The target is the sulfurtransferase complex subunit TusC from Pseudoalteromonas.

Target sequence: MNNILVISKHGPYHQQSLRESLDMVLIFAAIDQQVIWLLEGAAVLSLVKNQRPSVQQQKDFTKAIGMLEIYDIESVYVCADALNKHGLSTDDLAIEVQIAYDNDKRALIKQVDKVVTL

Starting minibinder: GLYSKNYPYSAEIISEGETVIFEGKTFLDLIELIKKEKNKKNYDELEMIFFRRVGDKLEEILKIKRKSGEEYLKKIVDGYDKMKKKFKELNQ

Predicted starting complex, target first:
Amino acid sequence: MNNILVISKHGPYHQQSLRESLDMVLIFAAIDQQVIWLLEGAAVLSLVKNQRPSVQQQKDFTKAIGMLEIYDIESVYVCADALNKHGLSTDDLAIEVQIAYDNDKRALIKQVDKVVTL
Amino acid sequence: GLYSKNYPYSAEIISEGETVIFEGKTFLDLIELIKKEKNKKNYDELEMIFFRRVGDKLEEILKIKRKSGEEYLKKIVDGYDKMKKKFKELNQ
Repeated sequence: MNNILVISKHGPYHQQSLRESLDMVLIFAAIDQQVIWLLEGAAVLSLVKNQRPSVQQQKDFTKAIGMLEIYDIESVYVCADALNKHGLSTDDLAIEVQIAYDNDKRALIKQVDKVVTL
Repeated sequence: GLYSKNYPYSAEIISEGETVIFEGKTFLDLIELIKKEKNKKNYDELEMIFFRRVGDKLEEILKIKRKSGEEYLKKIVDGYDKMKKKFKELNQ
């Protein structure tokens, strides 16, 4: 079993960035790997409640969030600087997350076997 | 080569010197293809390698070895099937 850190940096309007991140997180969990998901920069906007401009995009978001629960992915971190830059708190997000400061990010990178940045 | 430039993700299953290649637009597409392939034969020891396309190149992102490939593939397929069932329930 590997510990894998998936880092997402691109926002929800970047082509397929949320889907790529979620697919990778979900597949690694499905193949019995321990997955940690860290959202930085504009990627934190991907977790904001009710921000999808179309019915299909909202359906896709709802499915993705439900899949996180199904695979019991509990280690979701959001960058503190990203929250501040976008005027967000964790209460604005659709799932429970942990806040990662710079020292937390460095610790996560050191403790995992693989880092995949999207 | 064996990989299409139109697919951003791929996987290889290597067992007993044979390689089966899967390509997909999403990682979930790969799981559906693996499910179909699992039904064709039993796997003993296997190695599974996942790739993503970066430009014209495939980048290896994860390699896994298991002594019982049949059990491992069944675990993956069963997890996927549970996910689809739960997702169906959430949409009702």

All structures and shifts in binding described here are computed predictions, unconfirmed by measurement.

The first candidate, R52->H, is worth a look because it is predicted to impair binding relative to the starting design, our initial template. On binder strand 3, R52 hydrogen-bonds to the backbone of target T117 and rests against target L118. Histidine probably lacks the reach to do the same, though the variant has no reliable pose to inspect. The template keeps R52.

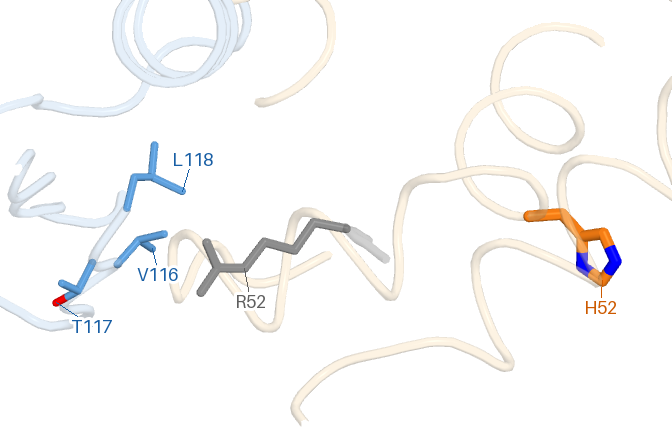
R52->H laid onto the template's pose near target V116, T117 and L118, with the old side chain gray, the new one orange and target residues blue. Only one of the repeated predictions is pictured each time, with dashes for its possible hydrogen bonds; a bond that most other predictions lack is treated as absent in the text.

Against the target, the K86->I variant is predicted to perform better than the template. On binder helix 2, lysine touches target I70, whereas isoleucine meets both M67 and I70. A branched hydrocarbon plausibly suits this nonpolar patch better than a charged side chain. This candidate becomes the template.

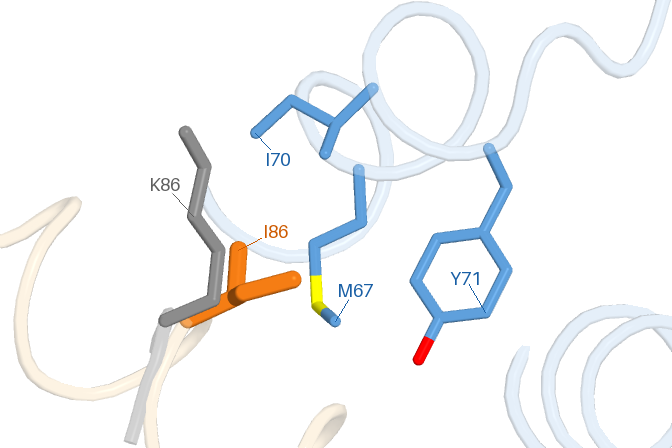
K86->I beside target M67, I70 and Y71, with the old binder laid onto the new pose.

In the E60->W/Y80->F variant, modelled binding is about as strong as in the template. On binder strand 4, position 60 trades a salt bridge with target K114 for a backbone hydrogen bond, while still lying against that lysine. On helix 2, position 80 loses steady contact with target I27. The changes may each be harmless or may offset one another, and neither is kept.

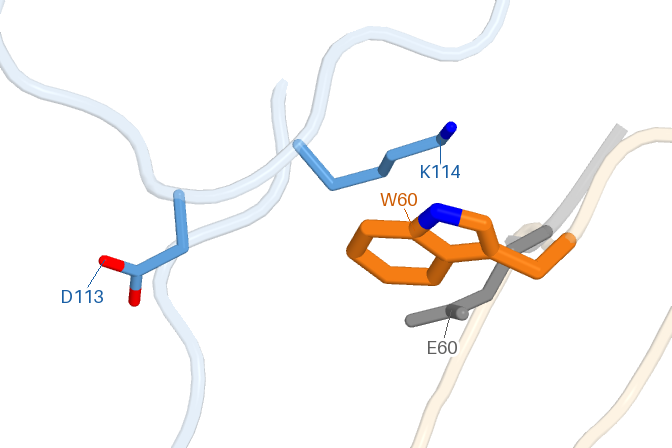
E60->W beside target D113 and K114.

L28->D/Y72->F merits attention because it greatly improves predicted binding. On binder helix 1, L28 lies against target D23 and I27. Aspartate instead hydrogen-bonds to target Q16 and forms a salt bridge with R19, although it sits near the like charge of D23. On helix 2, position 72 exchanges a hydrogen bond to the backbone of target I31 for nonpolar packing against that residue. This comparison alone cannot divide the credit, and both changes enter the template.

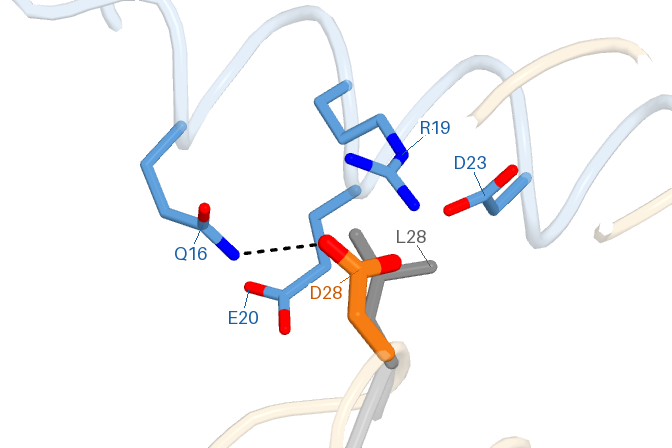
L28->D among target Q16, R19, E20 and D23, with the old binder laid onto the new pose.

The Y9->F/F27->R variant is predicted to perform far worse than the template. Y9, on binder strand 1, touches target E20, while F27, on helix 1, covers target E20, D23, M24 and F28. No dependable arrangement emerges for the variant. Placing a charge against the target's nonpolar M24 and F28 may be costly, but the lost tyrosine hydroxyl could also matter. Both changes are dropped.

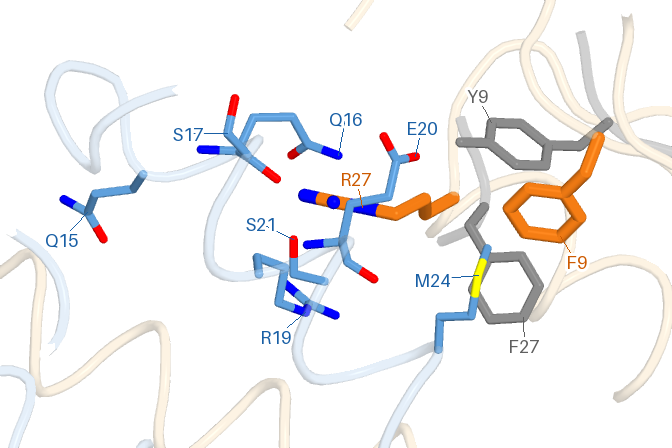
Y9->F/F27->R laid onto the template's pose near target R19, E20 and M24.

In the K75->T/E89->D variant, computed binding is far weaker than in the template. Binder helix 2 loses its salt bridges from K75 to target D32 and from E89 to target K63. Threonine touches target A30 instead, and the shorter aspartate ends up near the negative charge of target D60. Lost attraction and added repulsion could both contribute, and the template stays as it is.

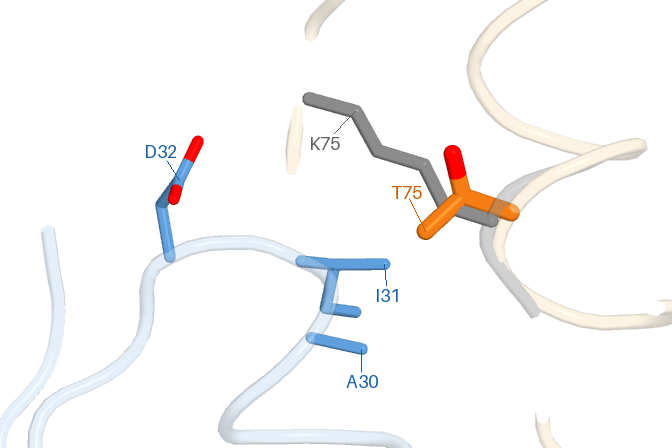
K75->T beside target A30, I31 and D32.

R52->F/K75->W is instructive because it severely impairs predicted binding. Phenylalanine cannot reproduce the arginine's hydrogen bond to the backbone of target T117, and tryptophan cannot form the lysine's salt bridge with target D32. This explanation rests on the template's contacts, since the variant cannot be placed with confidence. Neither change is carried forward.

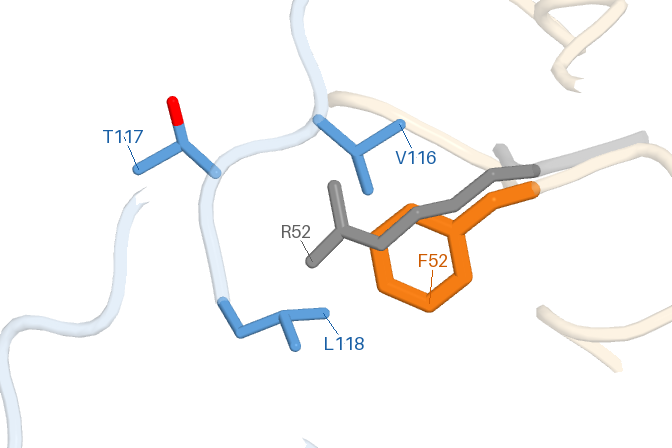
R52->F laid onto the template's pose near target V116, T117 and L118.

Against the target, the D28->L variant is expected to perform on par with the template. Restoring leucine removes the hydrogen bond to target Q16 and the salt bridge with R19, but also replaces a like-charge encounter with target D23 by simple packing. Because binder F72 is still present, the earlier large gain probably owes most to Y72->F. The template retains D28.

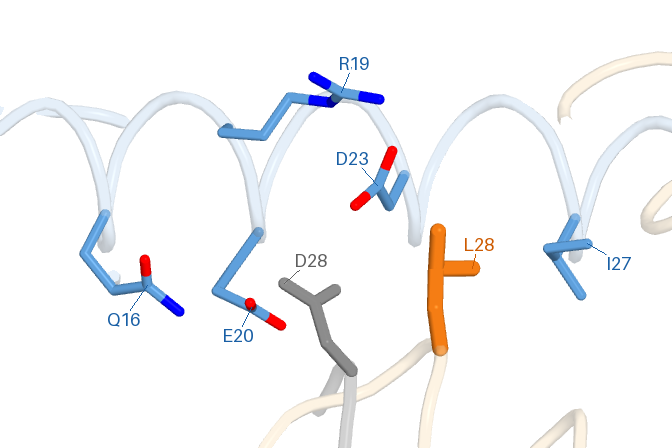
D28->L among target Q16, R19, D23 and I27.

In the L90->F/N91->Q variant, predicted binding is weaker than in the template. At the end of binder helix 2, L90 rests on target F61 and makes a backbone hydrogen bond to target K59, whereas phenylalanine finds no lasting contact. In the following loop, N91 hydrogen-bonds to target Q15, while glutamine only grazes target R19. Larger side chains may fit poorly here, and the pair is set aside.

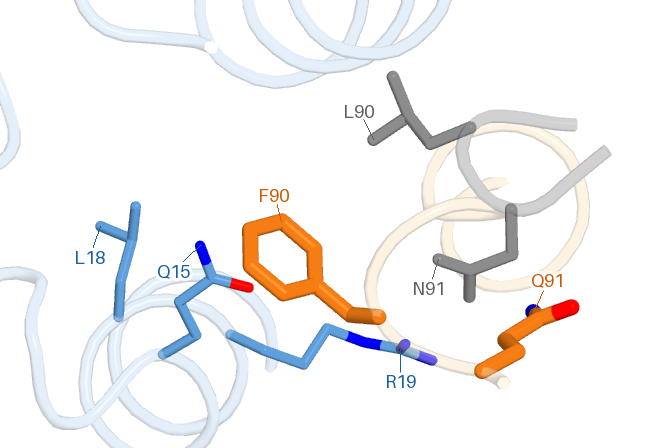
L90->F/N91->Q near target Q15, L18 and R19, with the old binder laid onto the new pose.

Y9->F/F72->V deserves a look because it reduces modelled binding. Binder position 9 shifts from target E20 to M24, and binder F27 loses its contacts with target M24 and F28. Valine at 72 still touches target I31, but offers less surface than a ring. Either the rearrangement or the smaller side chain could explain the loss, and the template is unchanged.

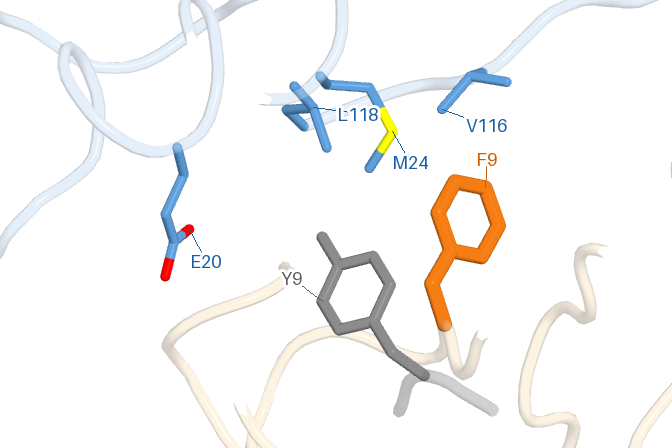
Y9->F near target E20, M24, V116 and L118.

The K84->E/L90->H variant performs worse than the template in the predictions. On binder helix 2, position 84 goes from touching target R19 to forming a salt bridge with it. Histidine at 90 hydrogen-bonds to target D60 but gives up the leucine's packing against F61, and binder F87 loses target Q15 and L18. The new polar bonds apparently do not repay the lost packing, and neither change is kept.

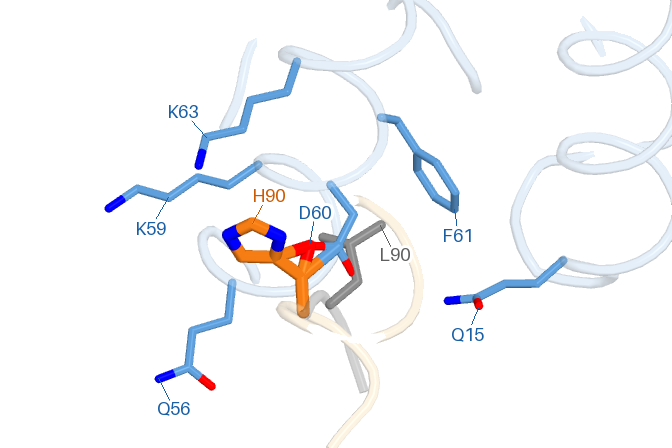
L90->H near target K59, D60, F61 and K63.

In the F87->S variant, the hold on the target is predicted to be weaker than in the template. From binder helix 2, the ring nestles among target Q15, L18, R19, L22, F61 and A64. Serine merely brushes R19, and binder D28 also loses its salt bridge to that arginine. This single change suggests that the largely nonpolar pocket needs filling, so F87 stays.

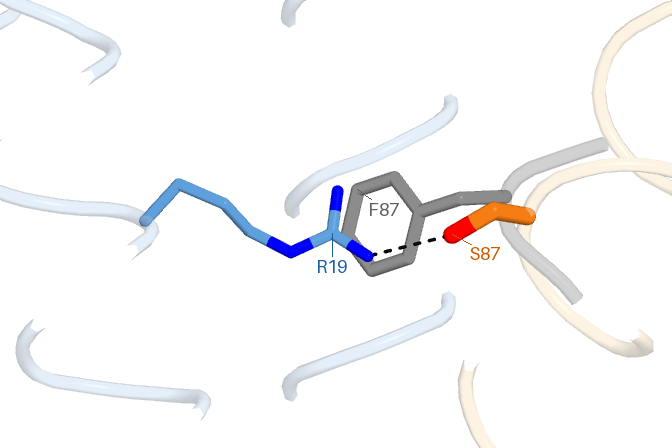
F87->S beside target R19, with the old binder laid onto the new pose.

K63->T/N91->K is worth examining because it sharply lowers computed binding. On strand 4, the binder's own K63 scarcely reaches target N2, while the threonine variant makes a backbone hydrogen bond there. Lysine at 91 loses the hydrogen bond to target Q15 and finds no stable partner. Repulsion from target R19 or K59 is conceivable, but the contacts do not clearly explain so large a drop. The pair is discarded.

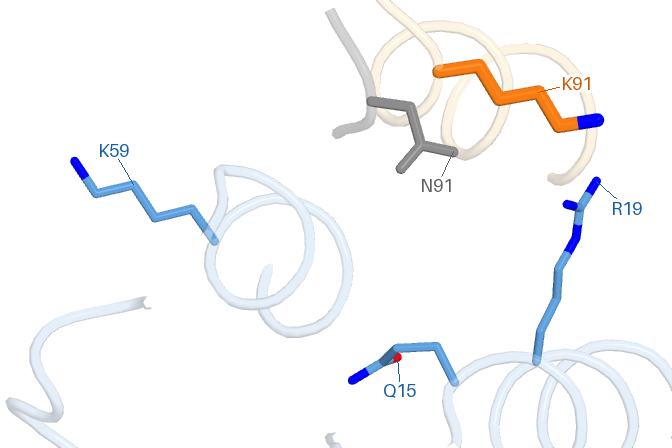
N91->K near target Q15, R19 and K59.

Against the target, the Y9->Q/F87->N variant is predicted to fare far worse than the template. Smaller polar amides replace both the ring against target E20 and the ring in the pocket around target L18 and L22, and no trustworthy pose results. Emptying that pocket would echo F87->S, although the share due to position 9 is unknown. The template keeps both rings.

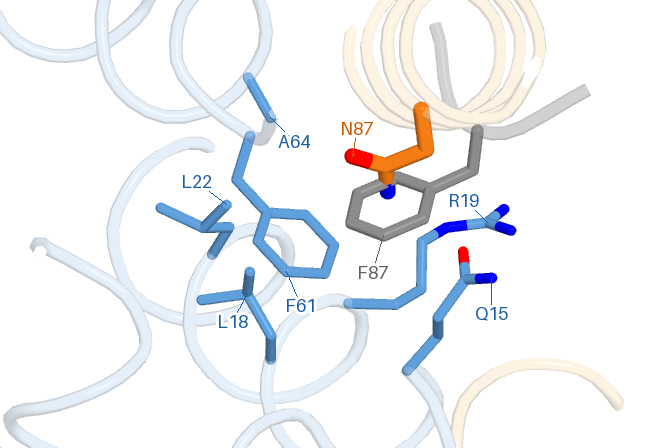
F87->N laid onto the template's pose among target L18, R19, L22, F61 and A64.

In the L62->F/G79->A variant, modelled binding is stronger than in the template. On binder strand 4, phenylalanine keeps the leucine's contacts with target N2, I4 and F28 and extends to I31 and Q33, which binder I64 no longer touches. On helix 2, glycine hardly meets target Y71, whereas alanine fits against both I27 and Y71 and is generally a better helix former. Fuller packing at either site may account for the gain, and this candidate becomes the template.

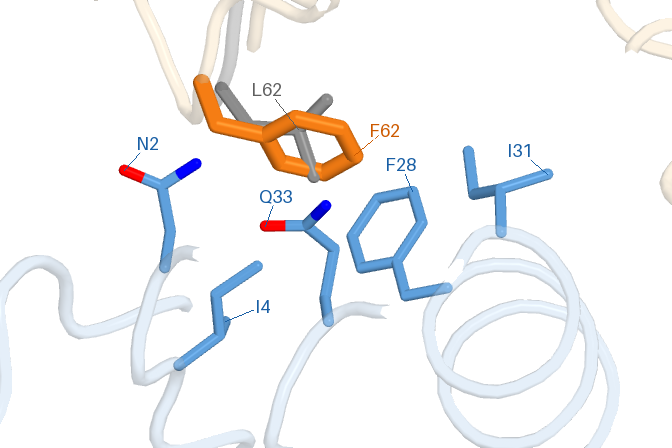
L62->F among target N2, I4, F28, I31 and Q33.

Y9->Q/E89->D is of interest because it greatly impairs predicted binding. In the template, binder Y9 now lies against target M24, and E89 pairs with target K63. The variant's placement is uncertain, but losing the ring and shortening the acid could disturb both contacts. Each change has appeared in another much poorer pair, yet neither is tested alone. Both are rejected.

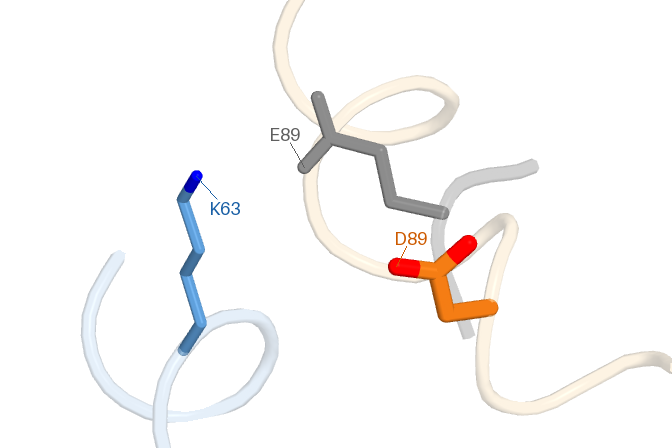
E89->D laid onto the template's pose beside target K63.

The best design overall carries L28->D/L62->F/Y72->F/G79->A/K86->I. It has a confidently modelled interface and is predicted to bind far better than the start.

Final sequence: GLYSKNYPYSAEIISEGETVIFEGKTFDDLIELIKKEKNKKNYDELEMIFFRRVGDKLEEIFKIKRKSGEEFLKKIVDAYDKMKKIFKELNQ

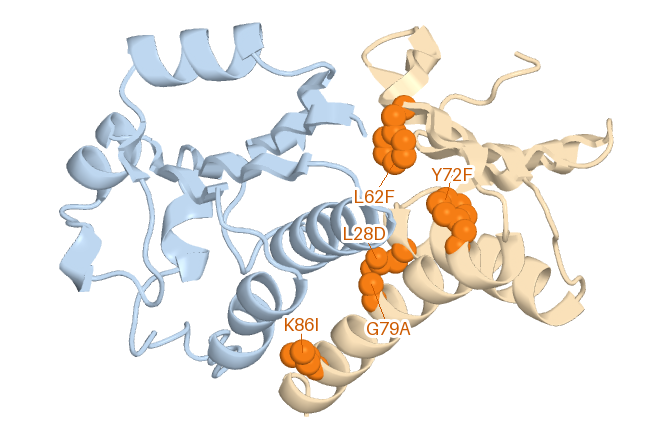
The final complex, with the target pale blue, the binder pale orange and the side chains that differ from the start as orange spheres.

The predictions favor a binder that covers the target's helices with nonpolar side chains. On binder helix 2, the clearest cases are phenylalanine at 87 for the pocket around target L18 and L22, isoleucine at 86 against target M67, and probably phenylalanine at 72 against target I31. Binder F62 and A79 are favored as a pair, with the ring near target F28 and the methyl group against target I27 and Y71. Binder Y9, F27 and L90 add packing and seem worth keeping, though the evidence comes from paired changes. Binder I61 and M83 also make broad contacts but are never varied.

Around this core, the predictions favor long polar side chains: binder R52 reaching the backbone of target T117 and, less certainly, E89 facing target K63 and K75 near target D32. Binder position 28 accepts either aspartate or leucine, so an added salt bridge need not improve predicted binding. The predictions argue against replacing R52 with a ring, putting small polar residues at 87, and combining changes that trade nonpolar packing for charges or hydrogen bonds.